# A minibinder against a Gordonia YbaB/EbfC family protein

The target is a YbaB/EbfC family DNA-binding protein from Gordonia.

Target sequence: MAAMGSPLDFESIIDEIAGSVHRFRNETAAITERLRALTADAWSSDELVRIWVNARGVVIDTHIDLDDLHTVTPDELAASVTEATQKAARAVAAKAAALQNQLWEHATKDGPRIEGLEQFRGIEPEVSLAPPNAEERRRRTT

Starting binder sequence: SVSPAILALAFGVALYILTQDLSDEEEEDLLRGLYDIVRAEHGLFDPDRYESDRERLAAAMRRALQ

Computed backbone of the complex, before any changes:
């Protein structure tokens, strides 16, 4: 140690921060890759429609059970698509939240609450999954 | 040694960089914020060294996250 009586210099501070961050990154690399690559899927309650979404909630695949399709109205099919999409989006959000909690547990494993760190938790925007209401459906561009 | 508070902040900064699609400017602003807190915590008030020390910490953080 170059310091006398434990004064710190900036080179030592940088080395400690960078070394600790590098170990942290290596220890969490698998979790961050899983988070980026998450997918989820869900069936509608009537088992007519299955929707897959990626980590951003974007639909990446759709399956419709053709054996049952001729027995439903277009409105029923539309409702099944909406339902399956909402379920898949909630499922991927739940998986993401679980992995994010693992990352934050790793970041805070040695300590109590640390002021400033909390601002990085839960950075996902709160978004509605509800379909547009009647007023929104009536809006026309002029 | 570096305080646990500084390390936790650095881990939070690291998580933000690793999990968010930050522009280069957003990342640089985040790393500048980390440096400002580190310098304030350790009493580093030399204005002639501000930019070089800030750049050095940012480069070390970027290397650590590669």
């Amino acid at each position: 140690m170059a310091a006398m009586g434990s004064p710190l210099d900036f080179e030592s501070i940088i080395d400690e921060i960078a070394g600790s961050v590098h170990r942290f990154r290596n220890e969490t690399a698998a979790i961050t890759e899983r988070l980026r690559a998450l997918t989820a899927d869900a069936w509608s309650s009537d088992e007519l429609v299955r929707i897959w979404v990626n980590a951003r909630g974007v639909v990446i695949d759709t399956h419709i059970d053709l054996d049952d399709l001729h027995t439903v109205t277009p409105d029923e099919l539309a409702a099944s698509v909406t339902e399956a999409t909402q379920k898949a989006a909630r499922a991927v959000a739940a998986k993401a939240a679980a992995l994010q909690n693992q990352l934050w547990e790793h970041a805070t494993k040695d300590g109590p609450r640390i002021e400033g760190l909390e601002q990085f938790r839960g950075i996902e925007p709160e978004v509605s999954l509800a379909p547009p209401n009647a007023e929104e459906r009536r809006r026309r561009t002029t | 040694s570096v305080s646990p508070a500084i390390l936790a902040l650095a881990f939070g900064v690291a998580l933000y960089i690793l999990t968010q699609d930050l522009s280069d400017e957003e990342e640089e602003d985040l790393l500048r914020g980390l440096y400002d807190i580190v310098r304030a915590e350790h009493g580093l008030f030399d204005p002639d060294r501000y930019e070089s020390d800030r750049e050095r910490l940012a480069a070390a953080m970027r290397r650590a996250l590669q």

All structures and binding outcomes described here come from computation, not from measurement.

## Binder helices 1 and 2 and the adjoining loop

With H42M, the binder is predicted to grip the target about as well as the starting design does. Position 42, in binder helix 2, rests against target I13 as either histidine or methionine. Elsewhere, binder T19 meets target L35, while binder Q20 leaves target I123. The more hydrophobic side chain brings no evident advantage, and the starting design stays.

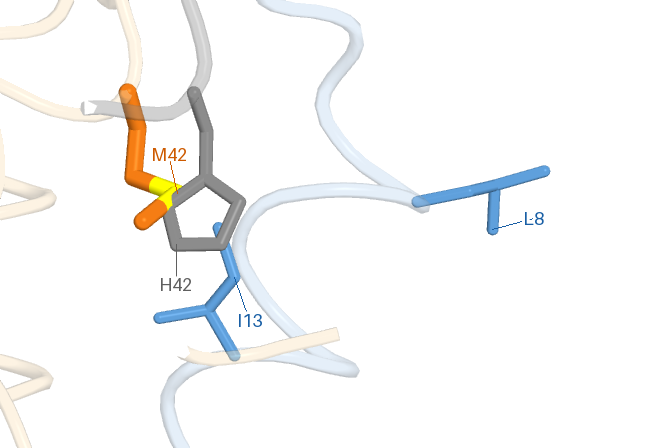
H42M beside target L8 and I13, with the old side chain in gray, the new one in orange and target residues in blue. These views use one predicted model apiece and draw its polar contacts as dashes; only those that persist from model to model count as bonds in the text.

The Y16I variant's predicted engagement with the target intensifies. In binder helix 1, Y16 lies against target F120 and I123. Isoleucine keeps both and also reaches target W104, while binder T19 gains target L35. A compact, branched hydrocarbon may fit this hydrophobic cluster better than a long ring with a polar tip. Y16I is carried forward.

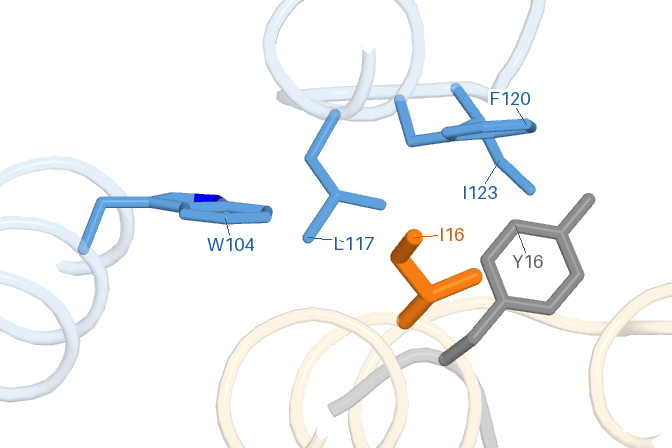
Y16I among target W104, L117, F120 and I123.

The binder with L44I is expected to match the best design so far. In the loop after binder helix 2, L44 touches target G5 and F10, whereas isoleucine touches only F10. Binder I16 also slips away from target W104. These losses appear to cost little, but the change offers no benefit and is set aside.

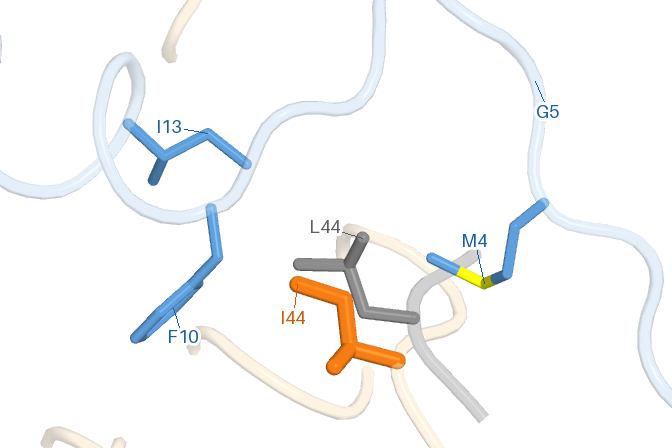
L44I near target M4, G5, F10 and I13.

## The middle of binder helix 1

For variant G12Q, computed affinity is higher than for the best design so far. Glycine, lacking a side chain, only grazes target W104 and L117. Glutamine settles against target W104, T108, R113, I114 and L117, and forms hydrogen bonds to the backbone of P112 and I114. Nearby, binder A8 gains target G111, binder I16 gains target L117, and binder Q20 gains target F120.

Backbone groups in a loop are often free to accept or donate hydrogen bonds, and a glutamine amide can do both. The new residue probably helps by filling a gap while supplying those polar partners. G12Q is kept alongside Y16I.

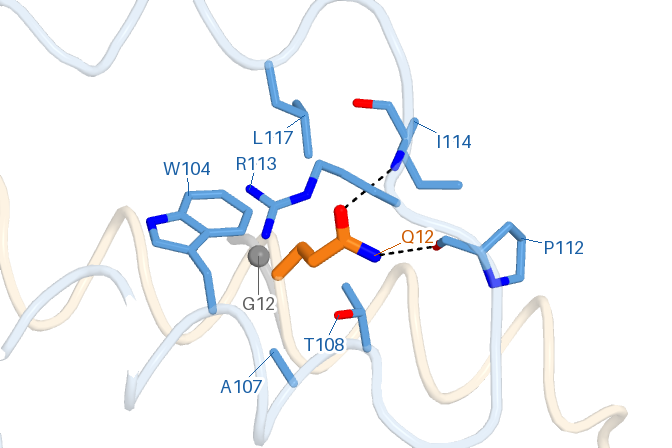
G12Q with target W104, A107, T108, P112, R113, I114 and L117.

After F11N, the modelled binder holds on about as tightly as the best design so far. Binder F11 lies among target S20, V21, F24 and A107. Asparagine keeps F24 and forms a hydrogen bond to S20, but gives up V21 and A107. Among other shifts, binder Q12 gains target A107 and loses its packing against target I114. The new hydrogen bond may offset the lost hydrophobic surface. F11 remains.

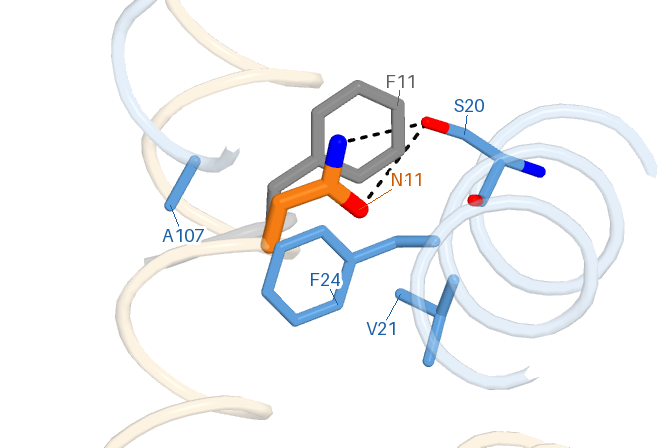
F11N facing target S20, V21, F24 and A107.

If L15Y is made, binding is predicted to be far poorer. Binder L15 bridges target F24, L103 and W104, hydrophobic residues from distant parts of the sequence. Tyrosine retains L103 and W104 but loses F24, and neighboring binder I16 loses target W104. The site plausibly suits the shape of leucine and cannot comfortably take a rigid ring or bury its hydroxyl. The change is dropped.

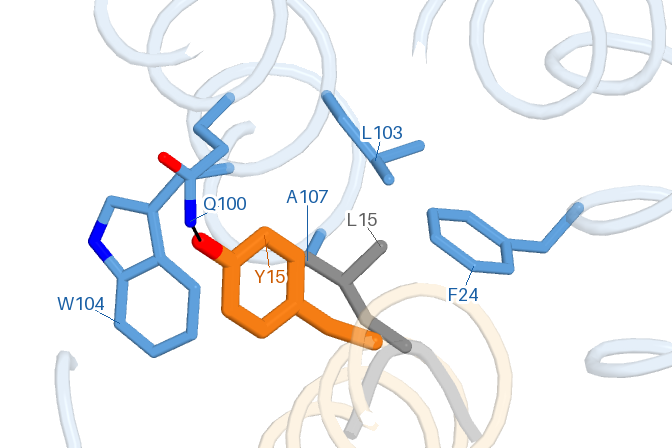
L15Y among target F24, Q100, L103, W104 and A107.

## The end of binder helix 1 and sites on the other helices

With L18F and L30R together, the binder is expected to grip the target less well than the best design so far. At position 18 in helix 1, phenylalanine preserves leucine's contact with target R25 and the backbone hydrogen bond to target R36, and adds target T32. In helix 2, binder L30 only brushes target L117, whereas arginine lies against target F120 and comes close to target R121.

Repulsion between the two positive charges is a reasonable explanation, although this step cannot separate the effects of the two changes. Neither is kept.

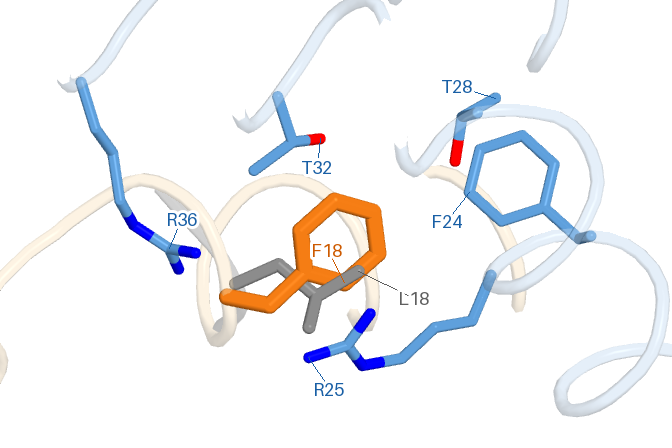
L18F near target F24, R25, T28, T32 and R36.

In the variant combining I16M and H42W, predicted engagement remains steady. Like binder I16, methionine contacts target W104 and F120, but it exchanges target L117 for R121 and I123. Tryptophan at 42 meets target I13 just as histidine does. Elsewhere, binder L57 gains target I14, while binder A14, Q20 and V38 lose contacts. The pair seems to rearrange the packing without improving it, and is set aside.

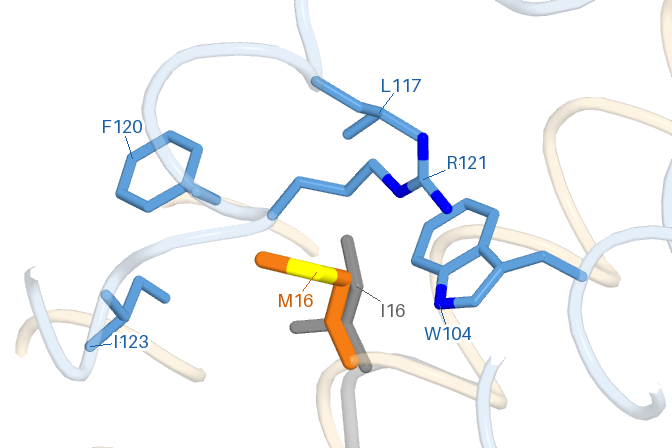
I16M with target W104, L117, F120, R121 and I123.

The binder with L18E and M61F is computed to equal the best design so far. Glutamate gives up leucine's contact with target R25, keeps the backbone hydrogen bond to target R36 and adds a salt bridge to that arginine. In binder helix 3, phenylalanine takes over methionine's contact with target V21. Binder L7 loses target I17. The charge pair may repay the lost packing, but neither change is adopted.

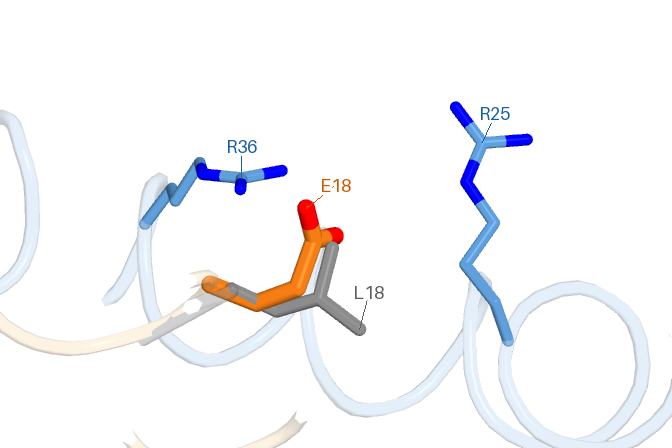
L18E beside target R25 and R36.

## In and around the target's N-terminal helix

For variant R56K, predicted affinity is similar to that of the best design so far. From binder helix 3, arginine and lysine each form a salt bridge with target E11, so either positive side chain appears to serve. The binder keeps R56.

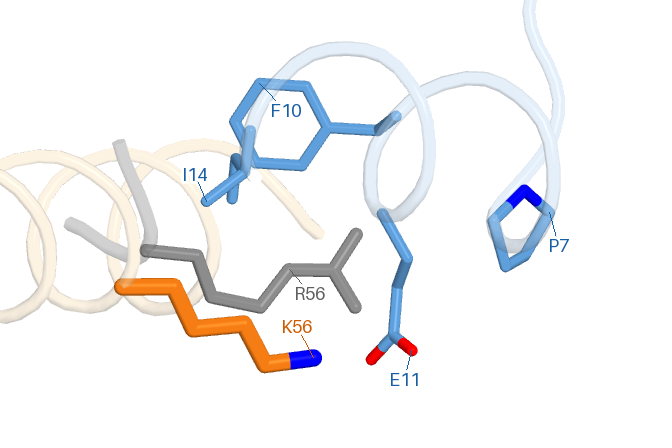
R56K near target P7, F10, E11 and I14.

After L44F, the binder is expected to hold the target about as firmly as the best design so far. The ring keeps leucine's contacts with target G5 and F10 and extends to D9 and I13. Binder L57 gains target I14, while binder L7 loses target I17. Broader coverage from this loop brings no clear return, and L44 stays.

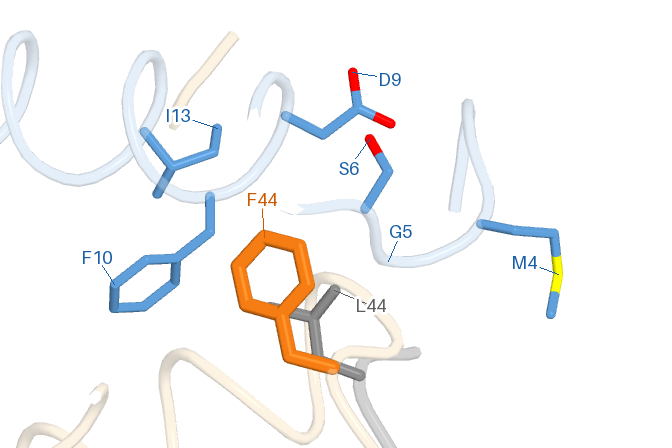
L44F among target M4, G5, S6, D9, F10 and I13.

If H42Q is made, modelled binding is comparable. Glutamine replaces histidine against target I13, and the other contacts are unchanged. Since a polar amide does as well here as methionine did, the position seems to make few chemical demands. H42 is retained.

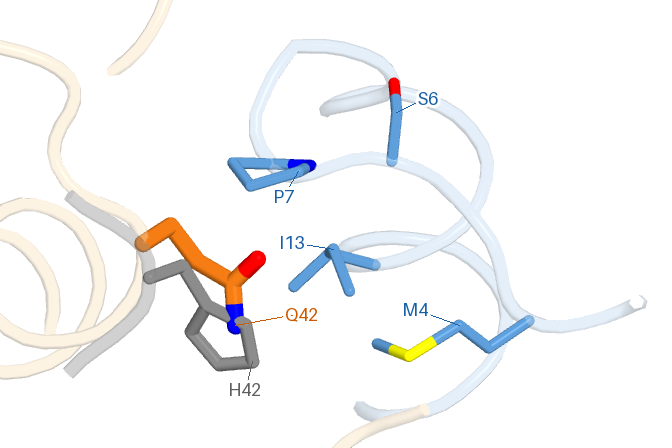
H42Q with target M4, S6, P7 and I13.

With L44A, the binder's predicted grip is about the same. Alanine loses leucine's contact with target F10 and scarcely reaches target G5, while binder R56 and L57 both gain target I14. Those gains may compensate, but the similar results with isoleucine and phenylalanine suggest that this loop side chain contributes little. The change is not kept.

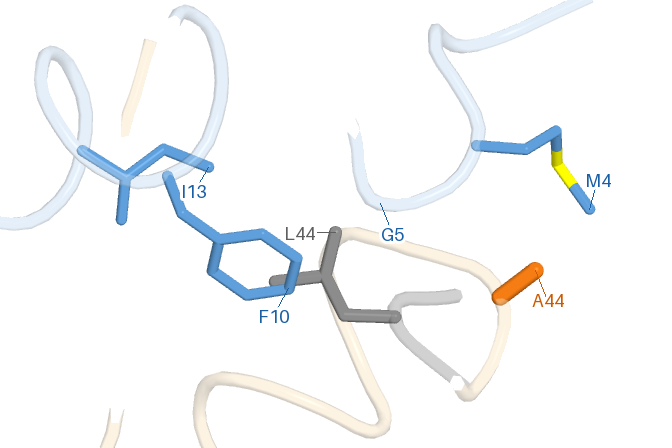
L44A near target M4, G5, F10 and I13.

When L9I and H42L are combined, computed engagement holds level with the best design so far. Isoleucine at 9, in binder helix 1, touches target I114 as leucine does, and leucine at 42 inherits histidine's contact with target I13. Neither finds a new partner, which fits the outcome, and neither is carried forward.

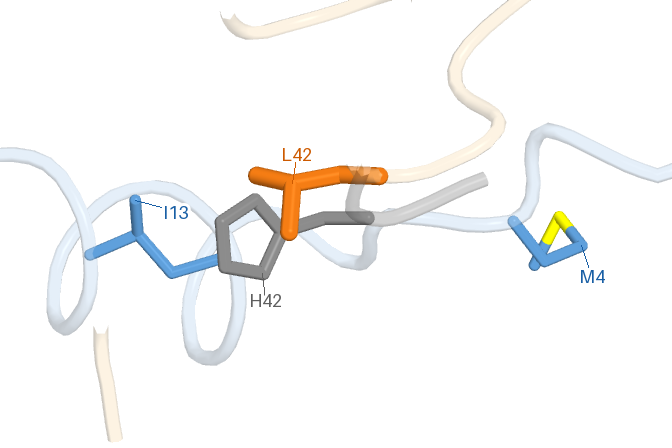
H42L, made together with L9I, beside target M4 and I13.

The binder with H42L alone is predicted to match the best design so far. Target I13 is again the partner before and after. Read with the previous step, this suggests that L9I is also close to neutral, with no gain hiding a loss in the pair. The design stays as it is.

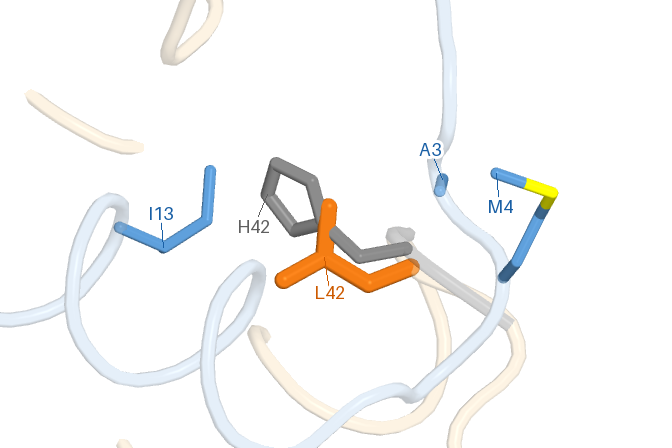
H42L beside target A3, M4 and I13.

For the variant with F11Y and H42Q, expected affinity is similar. Tyrosine preserves the contacts of binder F11 with target S20, V21, F24 and A107, and glutamine stays against target I13. Binder L57 gains target I14. Position 11 apparently tolerates a hydroxyl, in keeping with its acceptance of asparagine. Both changes are set aside.

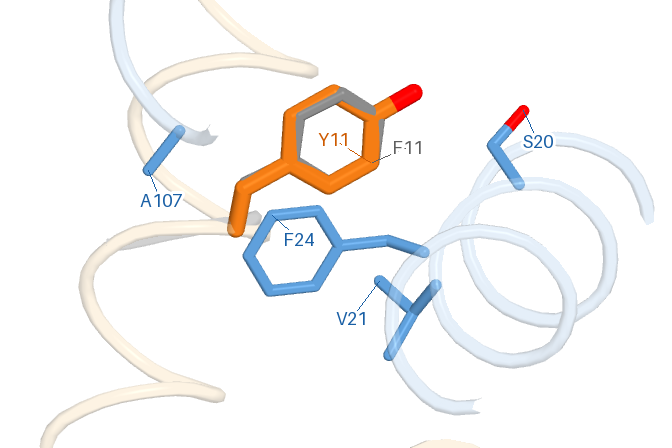
F11Y facing target S20, V21, F24 and A107.

## The target surface around L117 and F120

After L9Y and Q20I, the binder is predicted to hold on more tightly than the best design so far. Binder L9 touches target I114, while tyrosine spans both I114 and L117. Binder V13 also comes against target L117. In the loop after helix 1, isoleucine at 20 keeps glutamine's partners, target F120 and I123.

The larger ring may cover more hydrophobic surface, and isoleucine may suit its nonpolar neighbors better than an amide does. Neither change is tested alone, so the gain belongs to the pair, and both are carried forward.

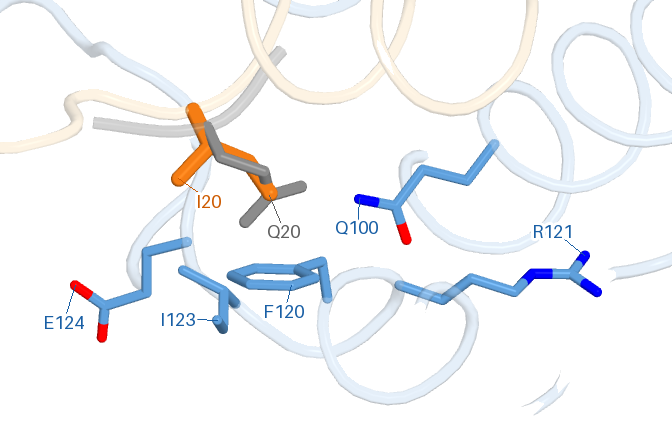
Q20I with target Q100, F120, R121, I123 and E124.

If L30I is made, binding is expected to be comparable. In this design binder L30 rests against target F120, and isoleucine adds target L117. Binder R49 also forms a hydrogen bond to the backbone of target G5. The contacts do not explain why these additions bring no gain. L30 remains.

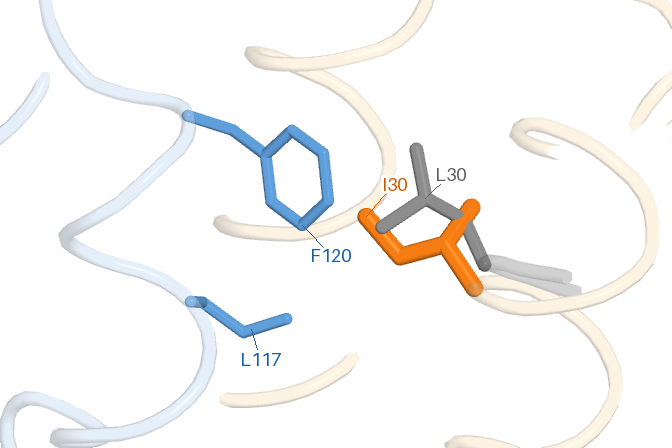
L30I beside target L117 and F120.

## The interface as a whole

The best design overall carries L9Y, G12Q, Y16I and Q20I. It is predicted to bind far better than the starting design, and its interface is modelled with confidence.

Final binder sequence: SVSPAILAYAFQVALIILTIDLSDEEEEDLLRGLYDIVRAEHGLFDPDRYESDRERLAAAMRRALQ

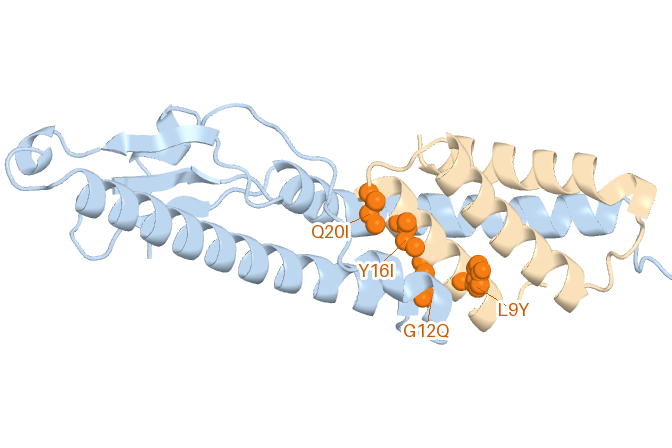
The final complex, with the target in pale blue, the binder in pale orange and side chains that differ from the start as orange spheres.

The predictions favor a binder whose first helix presents well-fitted, mostly hydrophobic side chains to target F24, L103, W104 and the stretch from I114 to I123. They favor leucine over tyrosine at binder position 15, and isoleucine over tyrosine at 16, where methionine also appears acceptable. Tyrosine at 9 and isoleucine at 20 are favored as a pair. Within this face, position 12 benefits from glutamine, which can reach the backbone of the target loop at P112 and I114.

The other binder helices cover target F10, I13, I17 and V21, with arginine or lysine at binder position 56 pairing with target E11. Binder positions 42 and 44 accept side chains of varied size, and position 11 accepts an aromatic ring or a small amide, all without predicted gain. What the predictions disfavor most is tyrosine at binder position 15. They also disfavor L18F combined with L30R, possibly because the pair places a positive charge beside target R121.